# Minibinder mutations against a bacterial flavin reductase like domain-containing protein

Target sequence: MAELPRYASDPKELRRTFSYFPSGVVALLAEVDGETHGMVASAFTVGVSFEPPLVSCAIQLTSTTWPVLRTAETIGVSVLAEDQGALARQISGRDKLARFADVPVRHTGATARFIAGAPVWFECRVSGEHPAGDHSIALLEVVALGADPGLKPLVFHGSAFRGLQLAEAEIGDA

Starting binder, 64 residues: SKQKDPDDNYIYMQLAFKELEELEATGGKGRPRIFSVLKQISDAYDARDPAETNRLLNELDDIR

Predicted structure:
């Protein structure tokens, strides 16, 4: 039997291995001082709590976007659709002025901002932040939510954007 | 000059490291300067040097 290798402080091995965990892709957006600010993240989890309703996002301590977003009264979380990989790449870009060019940003009357065509929207309030090494885990209380079950999600896996497929495709229906 | 996010984020950096991996397979043919800068970014990022990582990311942006 092969032994499981011990982690030997090799950061390249770590980030490659982490990339094989499949994740959703979210965009966190808010209006602050009349401008839309936002970031994408894959270290996002639903069901952190049901009472109160919490989701979480791990955010690098070096982020310059999160300190602005966290000042908003509410933050919009959009779970991106399978056809929104190019948009996720654009929002992940370092040129903050270019992030939202031609992006279909929507609002619901508060500071939260959302991406049209996304399968899921959460409107969230920051509930807390907790240190986790070189990240902070932001706990976000869900104050409004919606989903379109007809839309399929974007997946990040192997450092690439992917779509979903049923685990066992039905013969004759495909 | 240009307003750029001096932070990296997980998705952006993973996409950059995938590009590096692909260039390593060809020895950087056709893009030797991008390859060289991406190698330096990988080293600075893994050394937990955010100032040097950001400087190199700016250099990468300038040569693309």
């Amino acid at each position: 039997m092969a032994e499981l290798p011990r982690y030997a402080s090799d950061p390249k091995e770590l980030r490659r291995t982490f990339s094989y965990f499949p994740s959703g892709v979210v965009a966190l957006l808010a209006e602050v001082d009349g401008e839309t600010h936002g970031m994408v993240a894959s270290a996002f989890t639903v069901g952190v709590s049901f009472e109160p309703p919490l989701v979480s996002c791990a955010i690098q301590l070096t982020s310059t976007t999160w300190p602005v977003l966290r000042t908003a009264e509410t933050i919009g979380v959009s779970v991106l659709a399978e056809d929104q990989g190019a948009l996720a790449r654009q929002i992940s870009g370092r040129d903050k002025l270019a992030r939202f060019a031609d992006v279909p940003v929507r609002h619901t009357g508060a500071t939260a901002r959302f991406i049209a065509g996304a399968p899921v929207w959460f409107e969230c309030r920051v509930s807390g932040e907790h240190p986790a090494g070189d990240h902070s885990i932001a706990l976000l209380e869900v104050v409004a939510l919606g989903a379109d079950p007809g839309l399929k999600p974007l997946v990040f896996h192997g450092s690439a954007f992917r779509g979903l497929q049923l685990a066992e495709a039905e013969i004759g229906d495909a | 000059s240009k307003q750029k996010d001096p932070d990296d984020n997980y998705i952006y950096m993973q996409l950059a490291f995938k590009e590096l991996e692909e260039l390593e397979a060809t020895g950087g043919k056709g893009r030797p300067r991008i390859f060289s800068v991406l190698k330096q970014i990988s080293d600075a990022y893994d050394a937990r040097d955010p100032a040097e990582t950001n400087r190199l990311l700016n250099e990468l942006d300038d040569i693309r």

The target site combined a hydrophobic patch (V40, A41, F156, F161), a polar stretch from Q60 to T64, and basic residues including K12, R15 and R94. The binder laid helix 1 on the patch and its N-terminal loop along the polar stretch, while helix 2 faced target K12 and R15 and helix 3 faced target R94.

All structures and binding effects were computed, and none was tested experimentally. Mutations are always in the binder, and each variant was compared with the parent sequence, the best design up to that point.

1. Q3M+Y45F+L57I changed Q3, which grazed target R94, D95 and K96; Y45, which grazed target Q60; and L57, which rested against target R94. The set was expected to weaken binding and was dropped. The variant could not be placed reliably on the target, leaving the cause unclear.

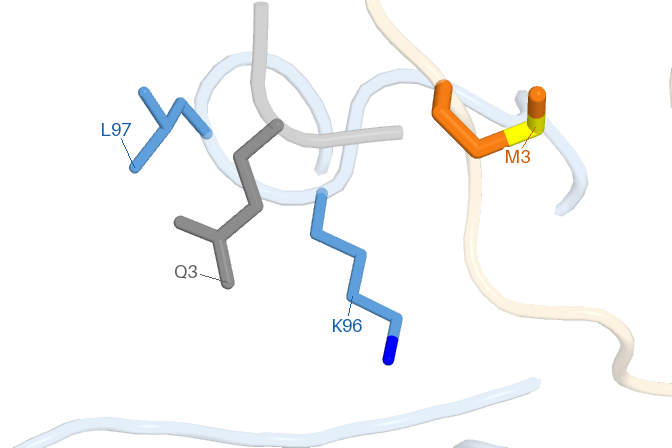
Q3M near target K96 and L97, with the old side chain gray, the new one orange and target residues blue. Here and below, any dashes link polar atoms that lie close in one sampled model; the text goes by what most predictions agree on, which may be fewer bonds.

2. E21Y+D46E replaced two acids: E21 paired with target R16, while D46 paired with target K12 and R15 and touched P11. For this binder, the mutations were predicted to hinder binding greatly and were discarded. No dependable pose emerged. Losing the charge at 21 or lengthening the acid at 46 may have disturbed the salt bridges.

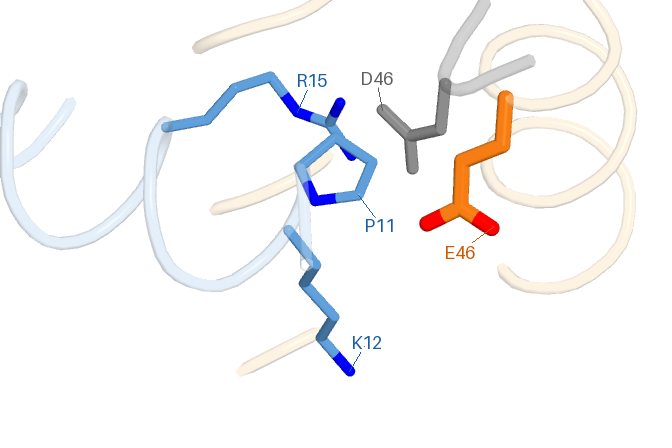
D46E beside target P11, K12 and R15.

3. D5W+L15Q+D46W altered D46 again, along with D5, which hydrogen-bonded to target T64 and touched K96, and L15, which lay against target R89, F156 and F161. Predicted binding with these mutations worsened, and the parent sequence stayed. The pose was uncertain, though a polar glutamine plausibly suited the aromatic patch less than leucine did.

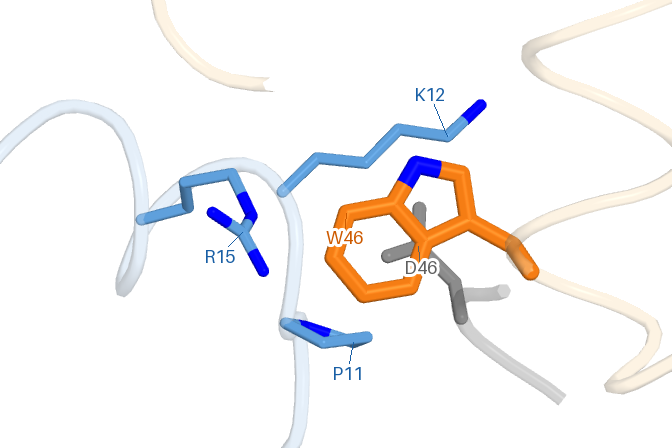
D46W with target P11, K12 and R15.

4. Y45S+D61Q removed the helix 2 ring that grazed target Q60 and the helix 3 charge that paired with target R94. Computed for this pair: weaker binding to the target, so it was dropped. Without a reliable pose, loss of the salt bridge was only a possible explanation.

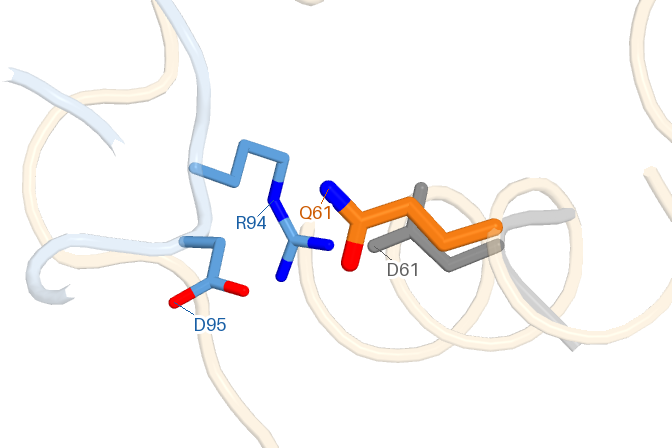
D61Q beside target R94 and D95.

5. I11L+R48V changed I11, seated on target V40, A41, S42, F156 and F161, and loop residue R48, paired with target D134. The pair was expected to weaken binding and was not kept. L11 touched target V25, F156 and F161, while V48 made no steady contact. Binder D7 gained a salt bridge to target R99, but binder D43 lost its bridge to target K12. Altered packing or the lost ion pairs could have been responsible.

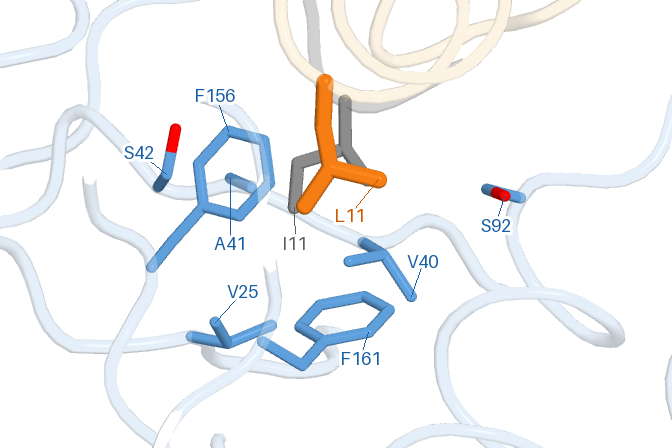
I11L among target V25, V40, A41, F156 and F161.

6. F17M+S42P+D46T replaced three binder residues that met target R15, through packing, a hydrogen bond and a salt bridge respectively. For this binder, the set hindered modelled binding and was rejected. No trustworthy pose resulted. Proline lacks a backbone amide hydrogen and may have disrupted helix 2, although its effect was not isolated.

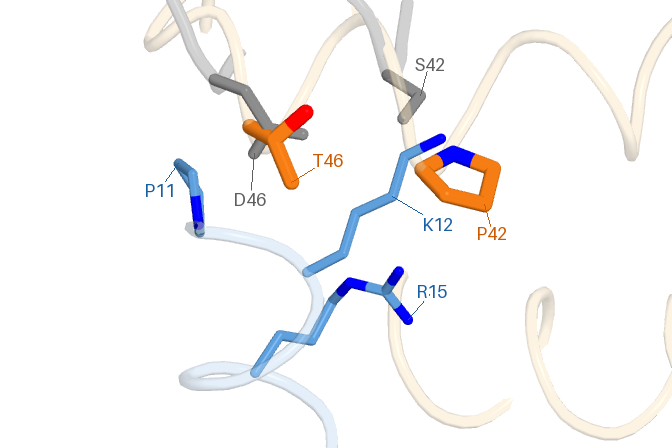
D46T and S42P near target P11, K12 and R15.

7. D7S+N9R altered the N-terminal loop, where D7 lay along target T62, S63 and T64, and N9 hydrogen-bonded to the backbone of target S92. Binding with this pair worsened in the prediction, and neither mutation was kept. The variant's placement was unresolved; serine may have reached too little of the polar stretch, or arginine may have crowded the loop.

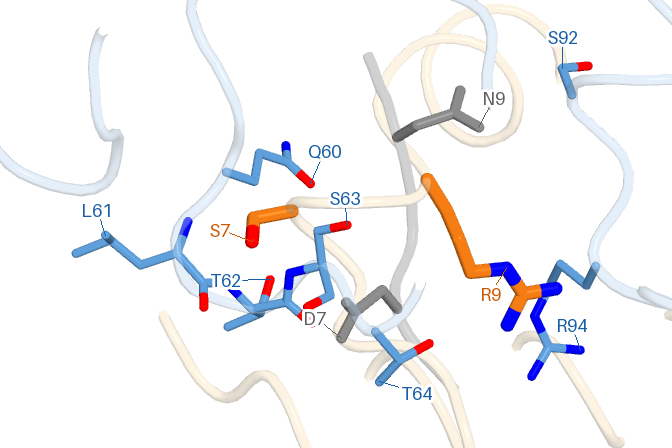
D7S and N9R near target Q60 to T64, S92 and R94.

8. L15M+F17I changed two helix 1 residues, L15 against target R89, F156 and F161, and F17 against target R15. Computed for these mutations: essentially unaltered binding, so the parent sequence remained. M15 contacted target F156, A160 and F161, and I17 still met target R15. Both replacements were hydrophobic and probably provided comparable packing.

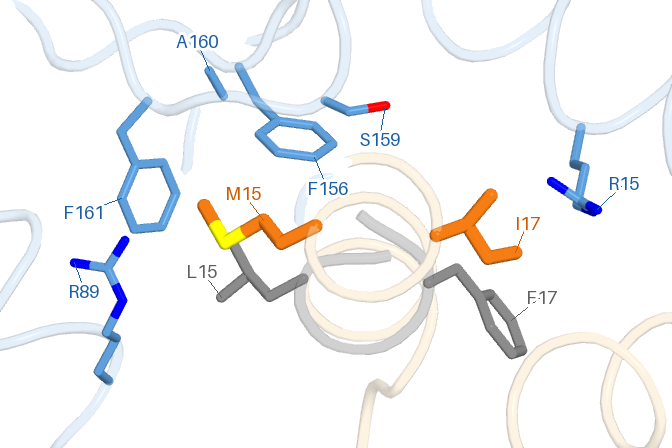
L15M and F17I with target R15, R89, F156, A160 and F161.

9. Y10G+I11F+D46Y replaced Y10, which leaned on target F156, I11 on the hydrophobic patch, and the acid bridging target K12 and R15. The set was expected to leave binding about as it was and was not adopted. The G10 backbone hydrogen-bonded to target Q60, F11 met target V25, V40, S92, F156 and F161, and Y46 lay against target P11 and K12. These contacts may have offset the lost salt bridges.

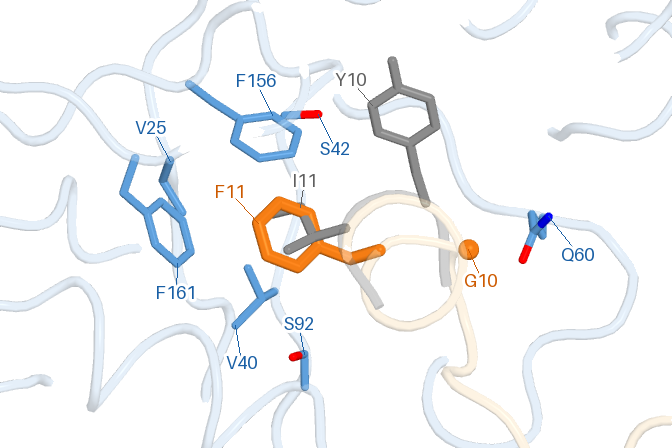
I11F and Y10G with target V25, V40, Q60, S92, F156 and F161.

10. K4Y+D46M+P50Q changed K4, which rested on target R94, the same bridging D46, and P50, which had no lasting target contact. For this binder, the set was predicted to be roughly binding-neutral and was not carried forward. In a shifted pose, Y4 met target R94, M46 touched target P11 and K12, and Q50 brushed target Q60 and T62. An acid at 46 again appeared dispensable.

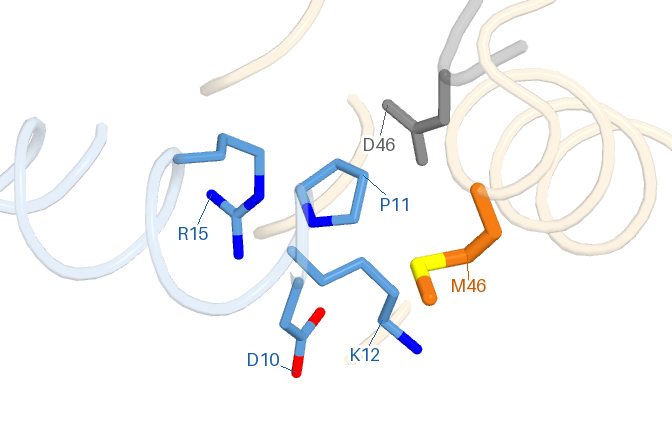
D46M beside target D10, P11, K12 and R15.

11. K4F+D7Q+S42E replaced K4 on target R94, D7 along target T62 to T64, and binder S42, which hydrogen-bonded to target R15. Predicted binding with these mutations improved greatly, and the variant became the parent sequence. Q7 fitted against target M39, I59, Q60 and S63 and hydrogen-bonded to the Q60 backbone. E42 formed salt bridges with target K12 and R15, while binder D43 lost its bridge to K12. F4 only grazed target R94. The longer amide at 7 and the added charge at 42 were plausible contributors, but neither was tested alone.

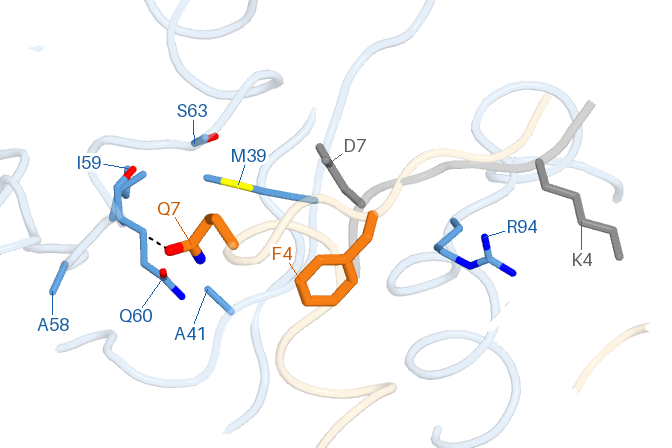
D7Q and K4F with target M39, I59, Q60, S63 and R94.

12. I11L+Q14L changed I11, now on target V40, A41, F156 and F161, and Q14, against target R15 and F156. Computed for the pair: nearly unaltered binding, leaving the parent sequence in place. L11 contacted target V40, A88, F156 and F161, and L14 kept glutamine's partners. This tolerance hinted that R48V was the liability in variant 5, although the backgrounds differed.

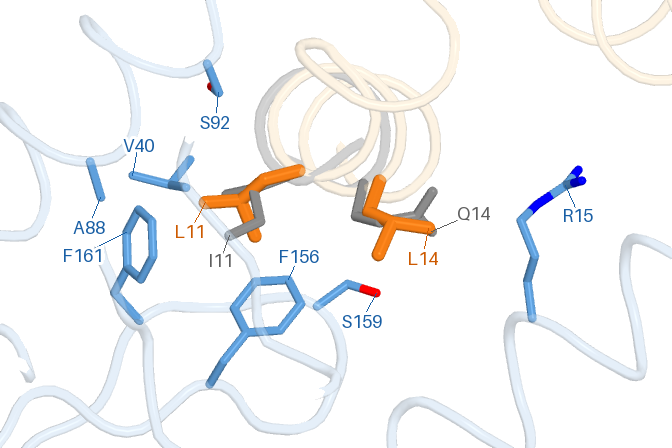
I11L and Q14L with target R15, V40, A88, F156 and F161.

13. Q14Y+Y45E replaced Q14, against target R15 and F156, and Y45, which now skimmed target R15. The pair was expected to weaken binding sharply and was discarded. Y14 touched target R15, S19, F156 and S159, while E45 stayed marginal. Binder P6 and N9 lost hydrogen bonds to target Q60 and S92 respectively. The bulky ring at 14 may have displaced the binder, or Y45 may have supported its fold.

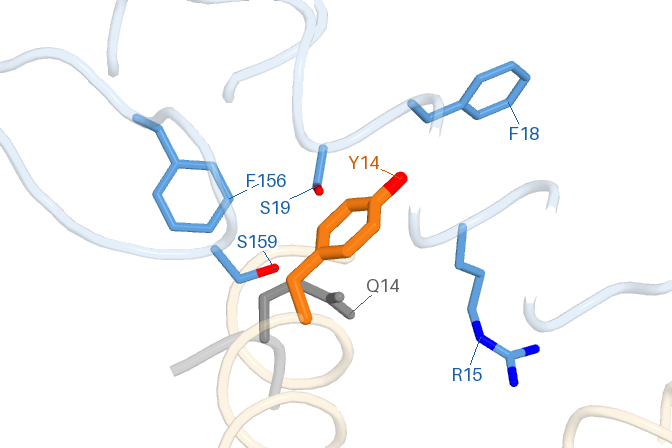
Q14Y among target R15, F18, S19, F156 and S159.

14. F17R+E42D changed F17, resting on target R15, and E42, paired with target K12 and R15. For this binder, the pair was about binding-neutral in the model and was not retained. D42 kept both salt bridges, suggesting that charge mattered more than length. R17 hydrogen-bonded to the backbone of target K12, perhaps offsetting repulsion from nearby target R15.

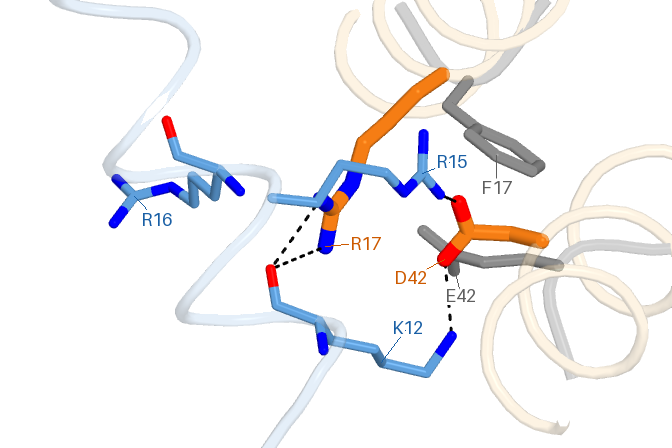
F17R and E42D beside target K12, R15 and R16.

15. F4Y+L15A+F17Y altered F4, which grazed target R94, L15 on target R89 and F161, and F17 on target R15. Computed binding with this set worsened greatly, so it was dropped. Both tyrosines kept their predecessors' contacts, but A15 scarcely reached target R89 and S159, and binder I11 lost target V40 and A41. Alanine probably left the hydrophobic patch underfilled, though the tyrosines could also have contributed.

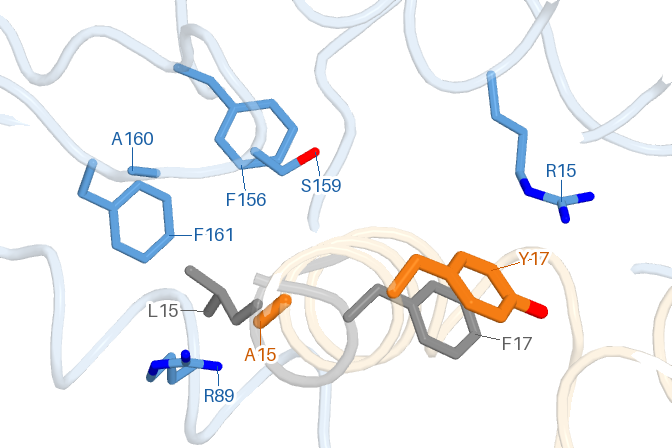
L15A and F17Y with target R15, R89, S159 and F161.

16. K18N+N54Y replaced K18, lightly touching target G158 and S159, and N54, hydrogen-bonded to target R94. Computed for these mutations: weaker binding to the target, and the parent sequence stood. N18 settled against target S159, whereas Y54 only brushed target R94. The lost helix 3 hydrogen bond was a likely cost.

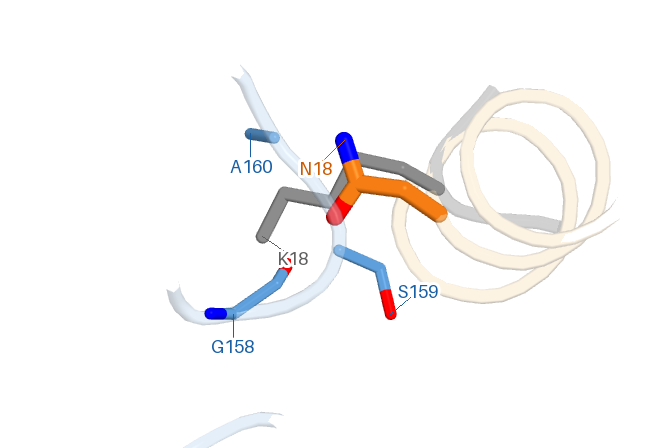
K18N beside target G158, S159 and A160.

17. Q3K+T53V changed loop residue Q3, which skimmed target R94, and helix 3 residue T53, which had no stable target contact. The pair was expected to improve binding and was kept. K3 remained peripheral and V53 still lacked a steady contact, though binder I11 gained packing against target S92. The contacts at the mutated positions did not explain the gain.

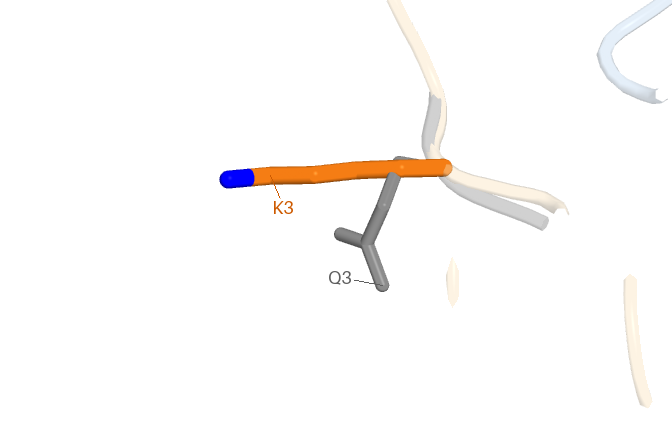
Q3K, with no target residue close enough to be drawn.

Variant 17 was the best overall, carrying Q3K+K4F+D7Q+S42E+T53V. Its interface was modelled with confidence, and its predicted binding was far better than that of the starting binder.

Final sequence: SKKFDPQDNYIYMQLAFKELEELEATGGKGRPRIFSVLKQIEDAYDARDPAEVNRLLNELDDIR

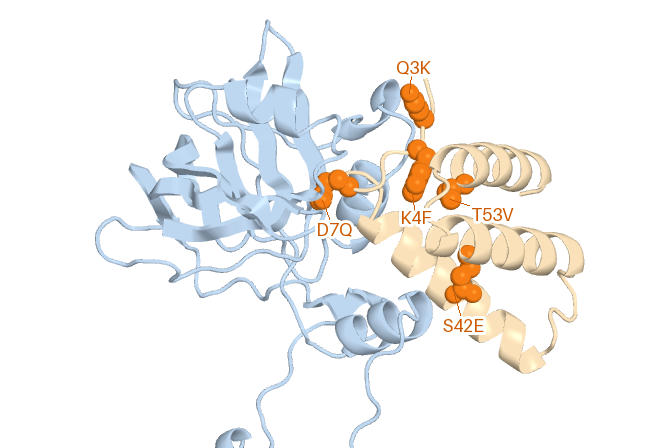
The final complex, with the target pale blue, the binder pale orange and side chains that differ from the start as orange spheres.

The predictions favored substantial hydrophobic side chains at binder positions 11 and 15, covering the patch around target F156 and F161. Isoleucine, phenylalanine and, in one background, leucine served at 11, as did leucine or methionine at 15. They also favored glutamine at 7, reaching target M39 and Q60, together with an acid at 42, where either glutamate or aspartate bridged target K12 and R15. Binder N54, L57, N58 and D61 gathered around target R94 and were all retained. Positions 17 and 46 were more permissive, accepting quite different side chains in some combinations.

The predictions disfavored variants with a small or polar residue at 15, tyrosine at 14 or 21, proline at 42, any tested replacement of Y45, or changes to the helix 3 residues holding target R94. Because every variant combined mutations, each preference was an inference. Overall, the models favored a binder that filled the hydrophobic patch without crowding it, hydrogen-bonded to the target backbone through its loop, and offered acids to the target's basic side chains.